# Editing a nanobody against aldoketomutase

The target, aldoketomutase: MKTLFVSYRVTDLDRSLGFYTALGYAELGRVDIGDGARLVILKFPEEPAASLELVHRPGDKPVDVGSGFDHLAIQVDKLATTMETLSEAGLNPGPLEYPGGPEGPKTSWLTDPDGYRIELVEWPPGHTDGLTPAEFS

The starting binder, a 116-residue nanobody: EVQLVESGGGLVQAGGSLRLSCAASGSISGILTAGWYRQAPGKQRVVVASIASSGYIFYSNSVKGRFTISRDNAKNTVYLQMNSLKPEDTAVYYCWLIDSNLEDYWGQGTQVTVSS

Computed backbone of the complex, before any changes:
Amino acid sequence: MKTLFVSYRVTDLDRSLGFYTALGYAELGRVDIGDGARLVILKFPEEPAASLELVHRPGDKPVDVGSGFDHLAIQVDKLATTMETLSEAGLNPGPLEYPGGPEGPKTSWLTDPDGYRIELVEWPPGHTDGLTPAEFS
Amino acid sequence: EVQLVESGGGLVQAGGSLRLSCAASGSISGILTAGWYRQAPGKQRVVVASIASSGYIFYSNSVKGRFTISRDNAKNTVYLQMNSLKPEDTAVYYCWLIDSNLEDYWGQGTQVTVSS
């Protein structure tokens, strides 16, 4: 089995596209799914396949993220430089954090236009496989 | 086999203009989405502009109103018109596109240097 992508309901498709394309996602395509509803398929250029879907349904109430979703995590190469770029784009990244201490990953948080939280993660030097057992000792 | 070739970079004074072009070296099945990205020394590669087959166009805030992305589907070519250039636009500019077969390609980059 392989994960294809995650899908987010969005209140305003153009607003969310502005946010995710400023974050670095590229639009691969759009699909009309009936009753005026539309989805947009996204990926980072560096990814091998689509990773995110945005779904807009006209006439629905504004999105309520609720209590069940926590966040999306996105790996970045150089978090401090990324935070500067995203600030200039108006995405308002949160303060730099070190959740595992000074030798662990660096993080900063985004909130998308609908309230979906995003964790930006820079791994320490030499880290190659995302999460390793070292992060849990 | 297929590579994107960027051209039109160079040295220009602030306030000047350049036009970047990006063409495939071989056959591609048409452009779904294309974008221009740039990397300044010591920084990450970041999106500058993109154009999707849907007609959606994105510009980063730093270039909005000064840069124009376009494409010529008959030539499978993507352009970036860069006006009112500033020293902070100095970077290596890369083209990226994904074709109708979902094959994606990066260019090798072209240097743009804006002197004050």
């Amino acid at each position: 089995m392989k994960t294809l992508f995650v899908s987010y309901r969005v209140t305003d498709l153009d607003r969310s596209l502005g946010f995710y394309t400023a974050l670095g996602y590229a639009e691969l395509g759009r699909v009309d799914i009936g009753d005026g509803a539309r989805l947009v398929i996204l990926k980072f250029p560096e990814e091998p396949a689509a990773s995110l879907e945005l779904v807009h349904r006209p006439g629905d109430k504004p999105v309520d993220v609720g209590s069940g979703f926590d966040h999306l995590a996105i790996q970045v190469d150089k978090l401090a430089t990324t935070m500067e770029t995203l600030s200039e784009a108006g995405l308002n990244p949160g303060p730099l954090e070190y959740p595992g201490g000074p030798e662990g990953p660096k993080t900063s948080w985004l909130t998308d236009p609908d309230g979906y939280r995003i964790e930006l993660v820079e791994w320490p030097p030499g880290h190659t496989d995302g999460l390793t057992p070292a992060e849990f000792s | 086999e297929v590579q994107l070739v960027e051209s039109g970079g160079g040295l220009v004074q602030a306030g000047g203009s350049l036009r970047l072009s990006c063409a495939a070296s071989g056959s591609i099945s048409g452009i779904l989405t294309a974008g221009w990205y740039r990397q300044a020394p010591g920084k990450q590669r970041v999106v500058v502009a993109s154009i999707a087959s849907s007609g959606y166009i994105f510009y980063s805030n730093s270039v909005k109103g000064r840069f124009t992305i376009s494409r010529d589907n008959a030539k499978n070519t993507v352009y970036l018109q860069m006006n009112s250039l500033k020293p902070e636009d100095t970077a290596v500019y890369y083209c990226w596109l994904i074709d109708s077969n979902l094959e994606d390609y990066w260019g090798q980059g072209t240097q743009v240097t804006v002197s004050s």

The site centers on a target strand carrying A26, E27, L28 and R30. Around it lie a helix bearing L17, G18, T21 and A22, a stretch from K43 through A50, and another helix spanning T81 to A89. The binder's recognition loops, CDR1 to CDR3, meet the strand and its surroundings, while its framework reaches the second helix and target P45.

Every structure and binding effect here is computed, with nothing made or measured in a lab. Residues are numbered sequentially along each chain, without an antibody numbering scheme. Each variant is built from and compared with the template, the best design so far, and edits always refer to the binder.

## 1. L32→F

L32, in CDR1, only grazes target L28. L32→F probably impairs binding severely.

The variant has no reliable bound pose, so its contacts can't be read. A rigid aromatic ring may be too bulky this close to the target strand. The template keeps leucine.

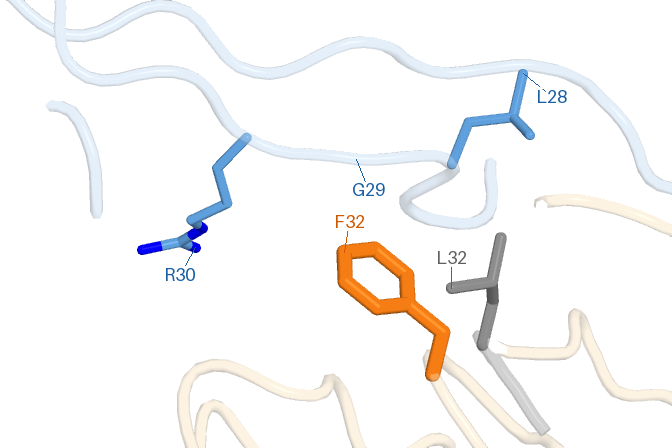
L32→F beside target L28, G29 and R30, with the old side chain in gray, the new one in orange and target residues in blue. Only one of the repeated predictions is pictured each time, with dashes for its possible hydrogen bonds; the text follows the consensus of the predictions, so the two can differ.

## 2. Y56→N and E103→Q

Y56, in CDR2, rests against target L17 and hydrogen-bonds to the backbone of G18. E103, in CDR3, has no lasting contact. With both edits applied, binding is presumably reduced.

No trustworthy pose emerges. Asparagine is likely too short to replace tyrosine against the helix, although the edit at 103 could share the blame. Neither is kept.

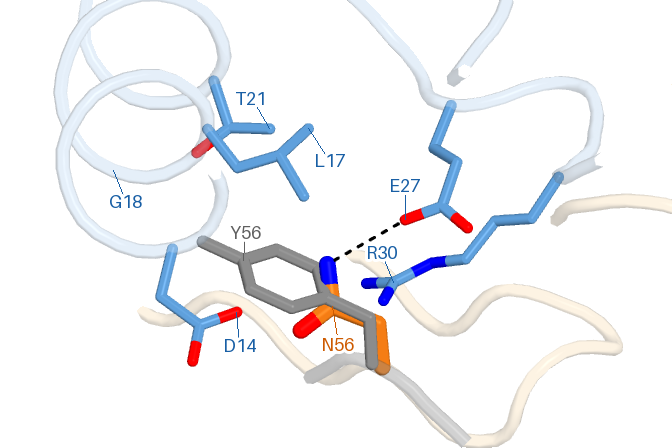
Y56→N with target L17, G18, T21 and their neighbors.

## 3. S54→T and Y56→R

S54, in CDR2, hydrogen-bonds to target E27 and R30 and lies against R30, while binder Y56 meets target L17 and G18. In simulations of the complex, this variant is predicted to bind far less favorably than the template.

Its placement is uncertain. Threonine's extra methyl group may crowd a snug polar site, and arginine brings positive charge near target R30. The effects can't be separated, and both edits are dropped.

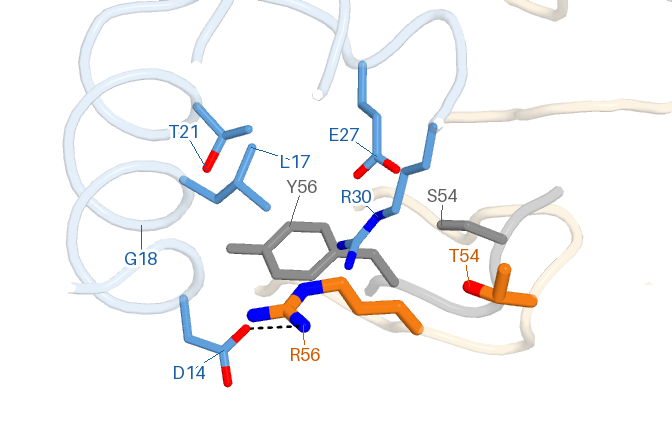
S54→T and Y56→R with target residues including L17, G18, E27 and R30.

## 4. S53→K

S53 sits in CDR2 without consistently touching the target. Given S53→K, predicted binding rises, and the variant becomes the template.

The lysine finds no steady partner either. Elsewhere, binder I98 gains contact with target K43, and binder N61 stops packing against target A89. These shifts don't clearly explain the gain. Longer-range attraction to acidic target residues is one possibility.

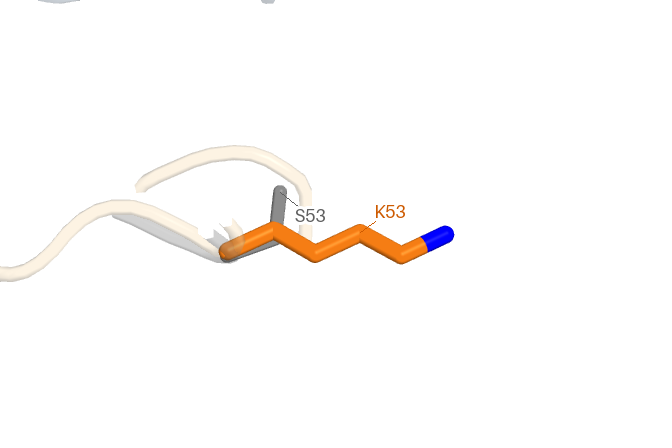
S53→K, with no target residue near enough to draw.

## 5. A52→Y

A52, in CDR2, holds its methyl group against target E27. A52→Y probably weakens binding greatly.

The model can't place this variant with confidence. A gap that suits alanine likely has no room for a tyrosine ring, so alanine stays.

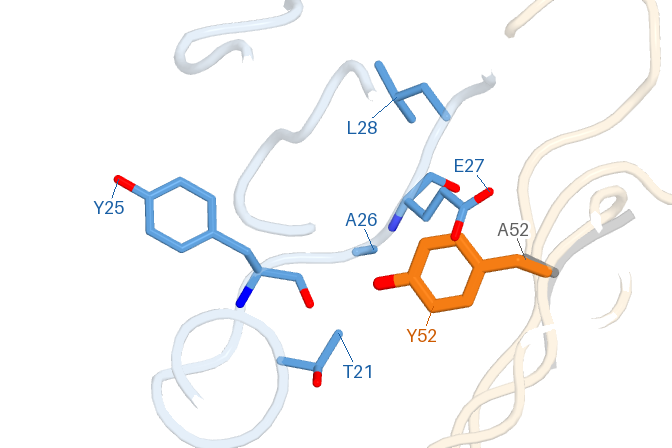
A52→Y, laid onto the template's pose, with target T21 and Y25 through L28.

## 6. T33→V and E103→K

T33, in CDR1, hydrogen-bonds to the backbone of target E27, while binder E103 has no regular partner. With these edits applied, binding is presumably enhanced, and both join the template.

Valine lacks the hydroxyl for that bond and only brushes target A26 and E27. CDR3, however, engages more closely: L102 now lies against target L28 and A49, and D104 against target P45, which binder Y37 leaves. Reversing the charge at 103 may help the loop settle near the target's acidic E46 and E47, but neither edit can be credited alone.

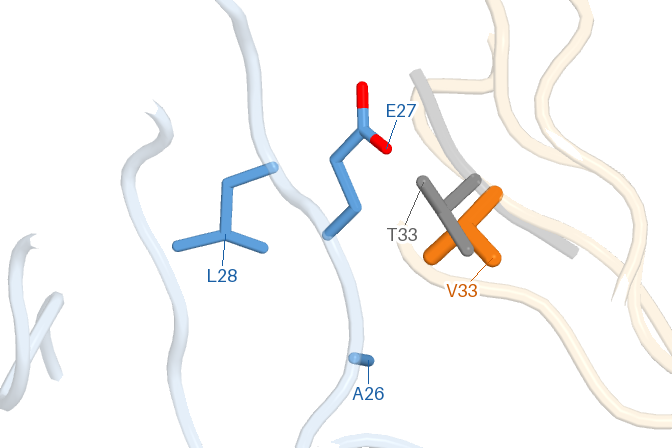
T33→V beside target A26, E27 and L28.

## 7. A34→L

A34, in CDR1, makes no sustained contact with the target. In simulations, the A34→L variant is predicted to bind more favorably than the template, and so replaces it.

Leucine makes no steady contact either, so the interface offers no explanation. The larger side chain might fill space within the nanobody and support its binding loops.

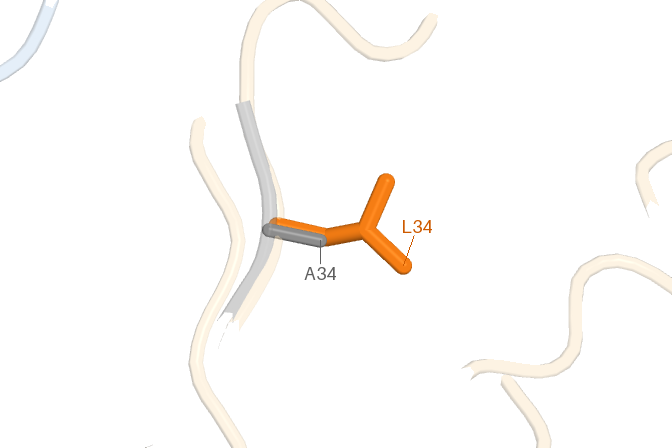
A34→L, with no target residue within drawing range.

## 8. L32→M and I98→L

In the current template, L32 sits against target L28, and CDR3's I98 touches both target L28 and K43. Given these two edits, predicted binding drops sharply.

There is no dependable pose to inspect. Both replacements are hydrophobic and similar in size to the originals, which suggests that shape matters around target L28. Either could be responsible, and neither is retained.

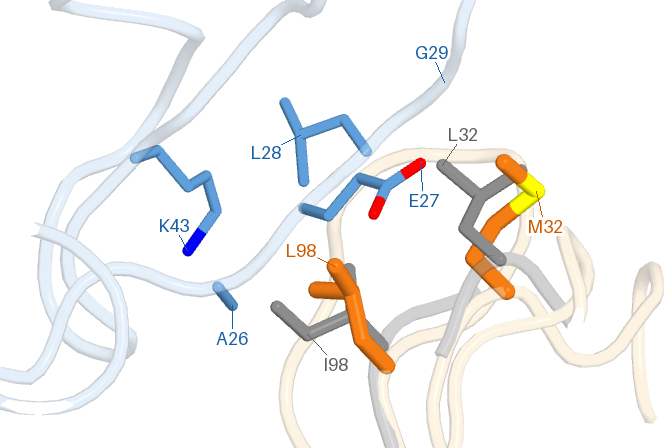
L32→M and I98→L with target A26 through G29 and K43.

## 9. F58→I and L102→R

F58, in CDR2, covers target T21 and A22, while L102, in CDR3, meets target L28 and A49. Together, the edits probably impair binding badly.

The bound arrangement is unresolved. Isoleucine removes a flat ring from the helix surface, and arginine puts a charge on a nonpolar patch. Either is a plausible cost, and the template is unchanged.

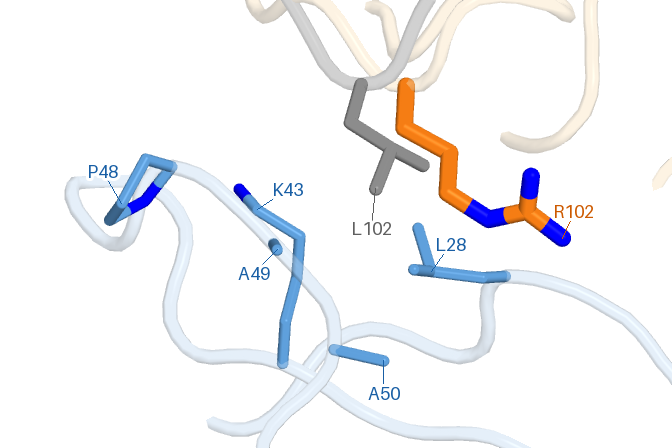
L102→R with target L28, K43 and P48 through A50.

## 10. L32→G

Binder L32 supplies CDR1's hydrophobic contact with target L28. With L32→G applied, binding is presumably reduced.

Glycine only skims target E27 and L28. Binder V33 settles against target A26, apparently without making up for the missing side chain. Since phenylalanine also fares poorly, leucine seems to offer a suitable size and shape, and it stays.

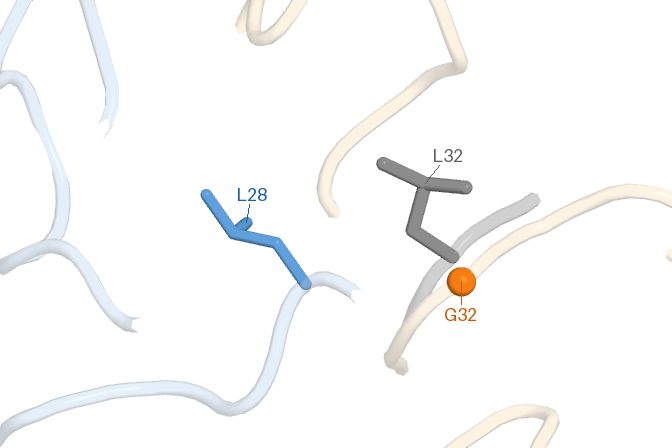
L32→G next to target L28.

## 11. L34→A and S100→L

Neither L34 in CDR1 nor S100 in CDR3 holds a steady target contact, and the first edit restores the starting alanine. In simulations, this variant is predicted to bind less favorably than the template, and it is set aside.

Neither new residue engages the target, so contacts don't account for the loss. Undoing the helpful A34→L edit is a likely contributor, leaving the effect of S100→L unknown.

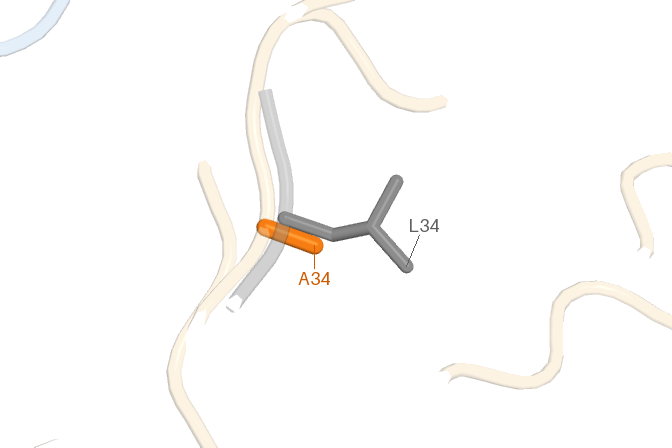
L34→A, with no target residue close enough to show.

## 12. S54→H

The small hydroxyl-bearing S54 links CDR2 to target E27 and R30 through hydrogen bonds. Given S54→H, binding is expected to drop.

Histidine leans on target G29 and R30 but makes neither bond. Its ring probably can't position a polar atom where serine does, and the added packing seems a poor trade. Serine remains.

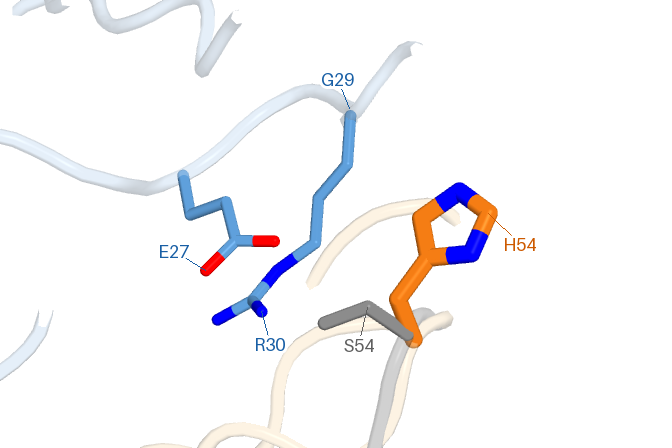
S54→H with target E27, G29 and R30.

## 13. S54→A and Y56→W

These edits alter S54, which bonds to target E27 and R30, and Y56, which reaches target L17 and G18. The pair probably impairs binding greatly.

Alanine has no steady contact, and tryptophan leaves the helix to lie against target R30 and R38, hydrogen-bonding to the R30 backbone. The binder shifts, gaining some contacts but pulling its L32 off target L28 and its V46 off target T85. Losing both CDR2 anchors likely drives the movement. Neither edit is kept.

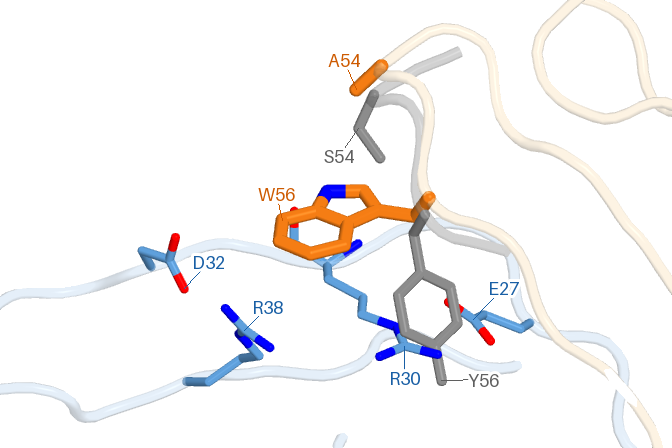
S54→A and Y56→W with target E27, R30, D32 and R38, the template laid onto the variant's pose.

## 14. S50→N and F58→L

In CDR2, S50 lightly touches target T21, and F58 lies across T21 and A22. With both edits applied, binding is presumably much reduced.

No convincing pose is found. Asparagine may crowd the helix while leucine covers less of it, though their shares of the loss are unclear. The template stands.

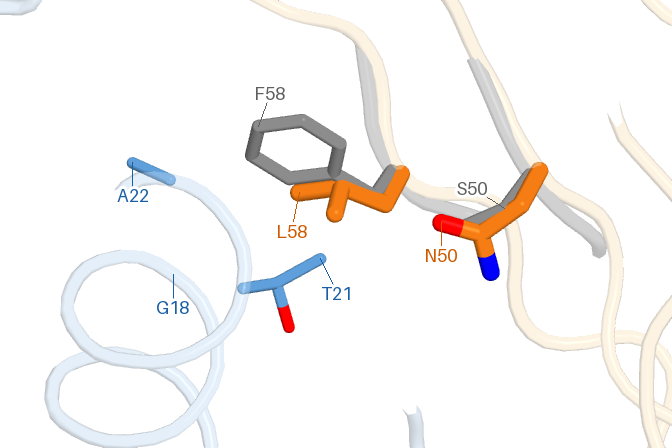
S50→N and F58→L, laid onto the template's pose, with target G18, T21 and A22.

## 15. Y56→W

Here Y56, the partner of target L17 and the G18 backbone, changes on its own. In simulations, the Y56→W variant is predicted to bind far less favorably than the template.

Tryptophan again gives up the helix for target R30, and binder Q44 loses its packing against target T81. This edit is therefore costly even with S54 intact. Aromatic character alone seems insufficient: the site likely suits tyrosine's narrower ring and terminal hydroxyl. Tyrosine stays.

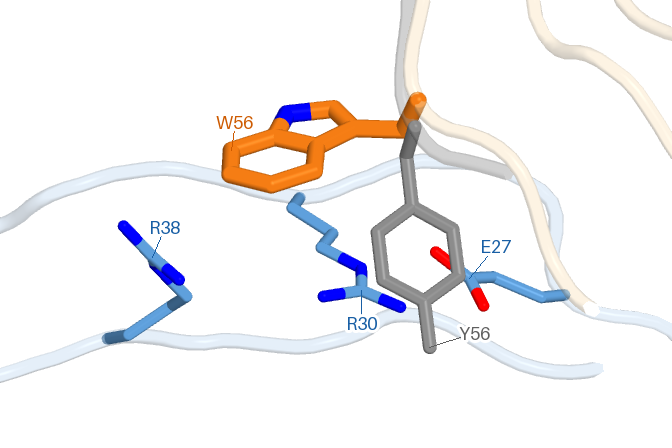
Y56→W with target E27, R30 and R38, the template laid onto the variant's pose.

## 16. V33→H and F58→L

Binder V33 has only glancing contact with target A26 and E27, while F58 covers target T21 and A22. Given both edits, modelled binding drops.

Histidine fits against target A26 and E27 and restores a hydrogen bond to the E27 backbone. Leucine, though, reaches only target T21, and binder Y56 loses its bond to target G18. A looser hold on the helix may outweigh the new strand contacts, but neither edit is isolated here. Both are discarded.

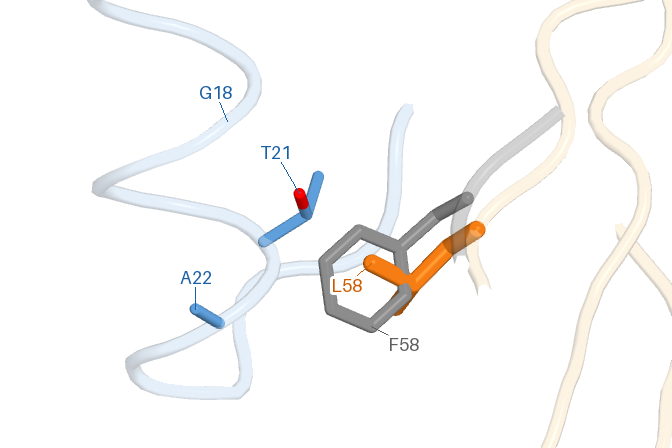
F58→L beside target G18, T21 and A22.

## 17. L102→D

L102 gives CDR3 a nonpolar contact with target L28 and A49. L102→D probably impairs binding.

The binder adopts a different pose. Aspartate now lies against target K78 and T81, with hydrogen bonds to A80, T81 and, through its own backbone, K106. It also sits near the like charge of target E122. The original hydrophobic patch likely accommodates a carboxylate poorly, and the template keeps leucine.

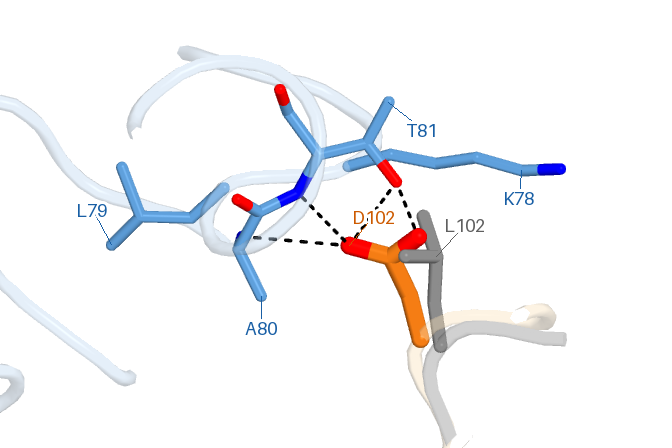
L102→D with target K78 through T81, the template laid onto the variant's pose.

## 18. A52→Q

The short side chain of binder A52 rests on target E27. With A52→Q applied, binding is presumably reduced by a wide margin.

Glutamine hydrogen-bonds to target E27 and spreads along E27, L28 and G29. Other contacts appear too, but binder S54 loses its bond to target E27, and framework Q44 and V46 lose their packing on target T81 and T85. As with tyrosine here, extra bulk seems to disturb the surrounding fit. Alanine is retained.

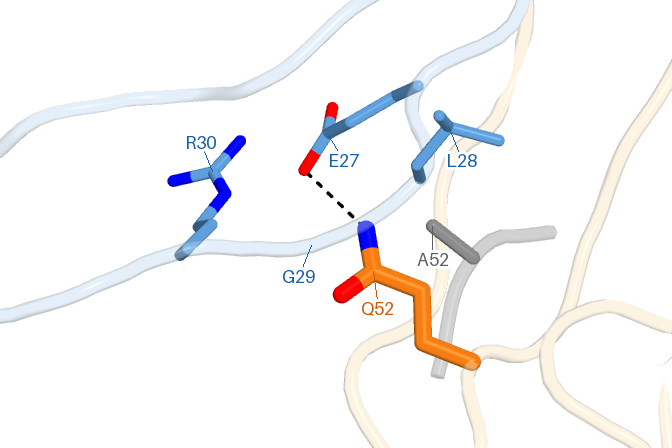
A52→Q with target E27 through R30.

## What this target wants from a binder

The best design is variant 7: EVQLVESGGGLVQAGGSLRLSCAASGSISGILVLGWYRQAPGKQRVVVASIAKSGYIFYSNSVKGRFTISRDNAKNTVYLQMNSLKPEDTAVYYCWLIDSNLKDYWGQGTQVTVSS

It carries T33→V, A34→L, S53→K and E103→K. It is predicted to bind far better than the starting nanobody, with a confidently modelled interface.

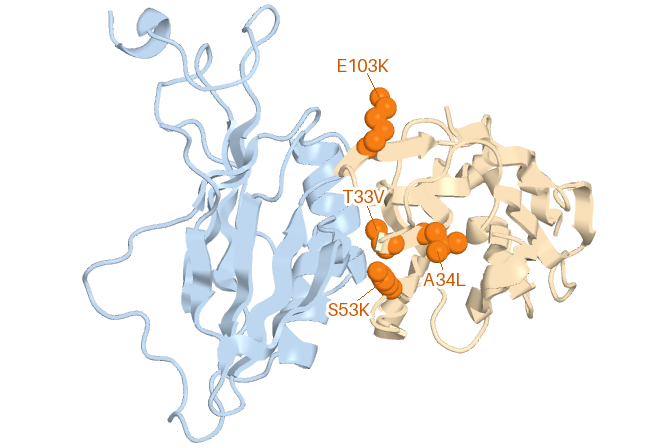
The final complex, with the target in pale blue, the binder in pale orange and the side chains changed from the start as orange spheres.

The predictions favor a closely fitted CDR2. That means a tiny alanine at 52 against target E27, a small hydrogen-bonding serine at 54 for target E27 and R30, tyrosine at 56 for target L17 and G18, and phenylalanine at 58 over target T21 and A22. The case for F58 rests only on paired edits.

They also favor branched hydrophobic side chains around target L28, supplied by binder L32, I98 and L102. Nearby, binder W96 covers target A26 and P45, D104 forms a salt bridge with target K43, and W106 hydrogen-bonds to target E46. The binder's framework K43, Q44, V46 and N61 hold the second helix. These supporting positions go unedited, so their preferences are unknown.

The predictions argue against bulk at 52 or 54, replacing Y56, a ring or a missing side chain at 32, and charge at 102. New contacts can come at the expense of existing ones. Here the predicted gains come from positions with little or no direct contact in the final design, leaving the central side chains in place.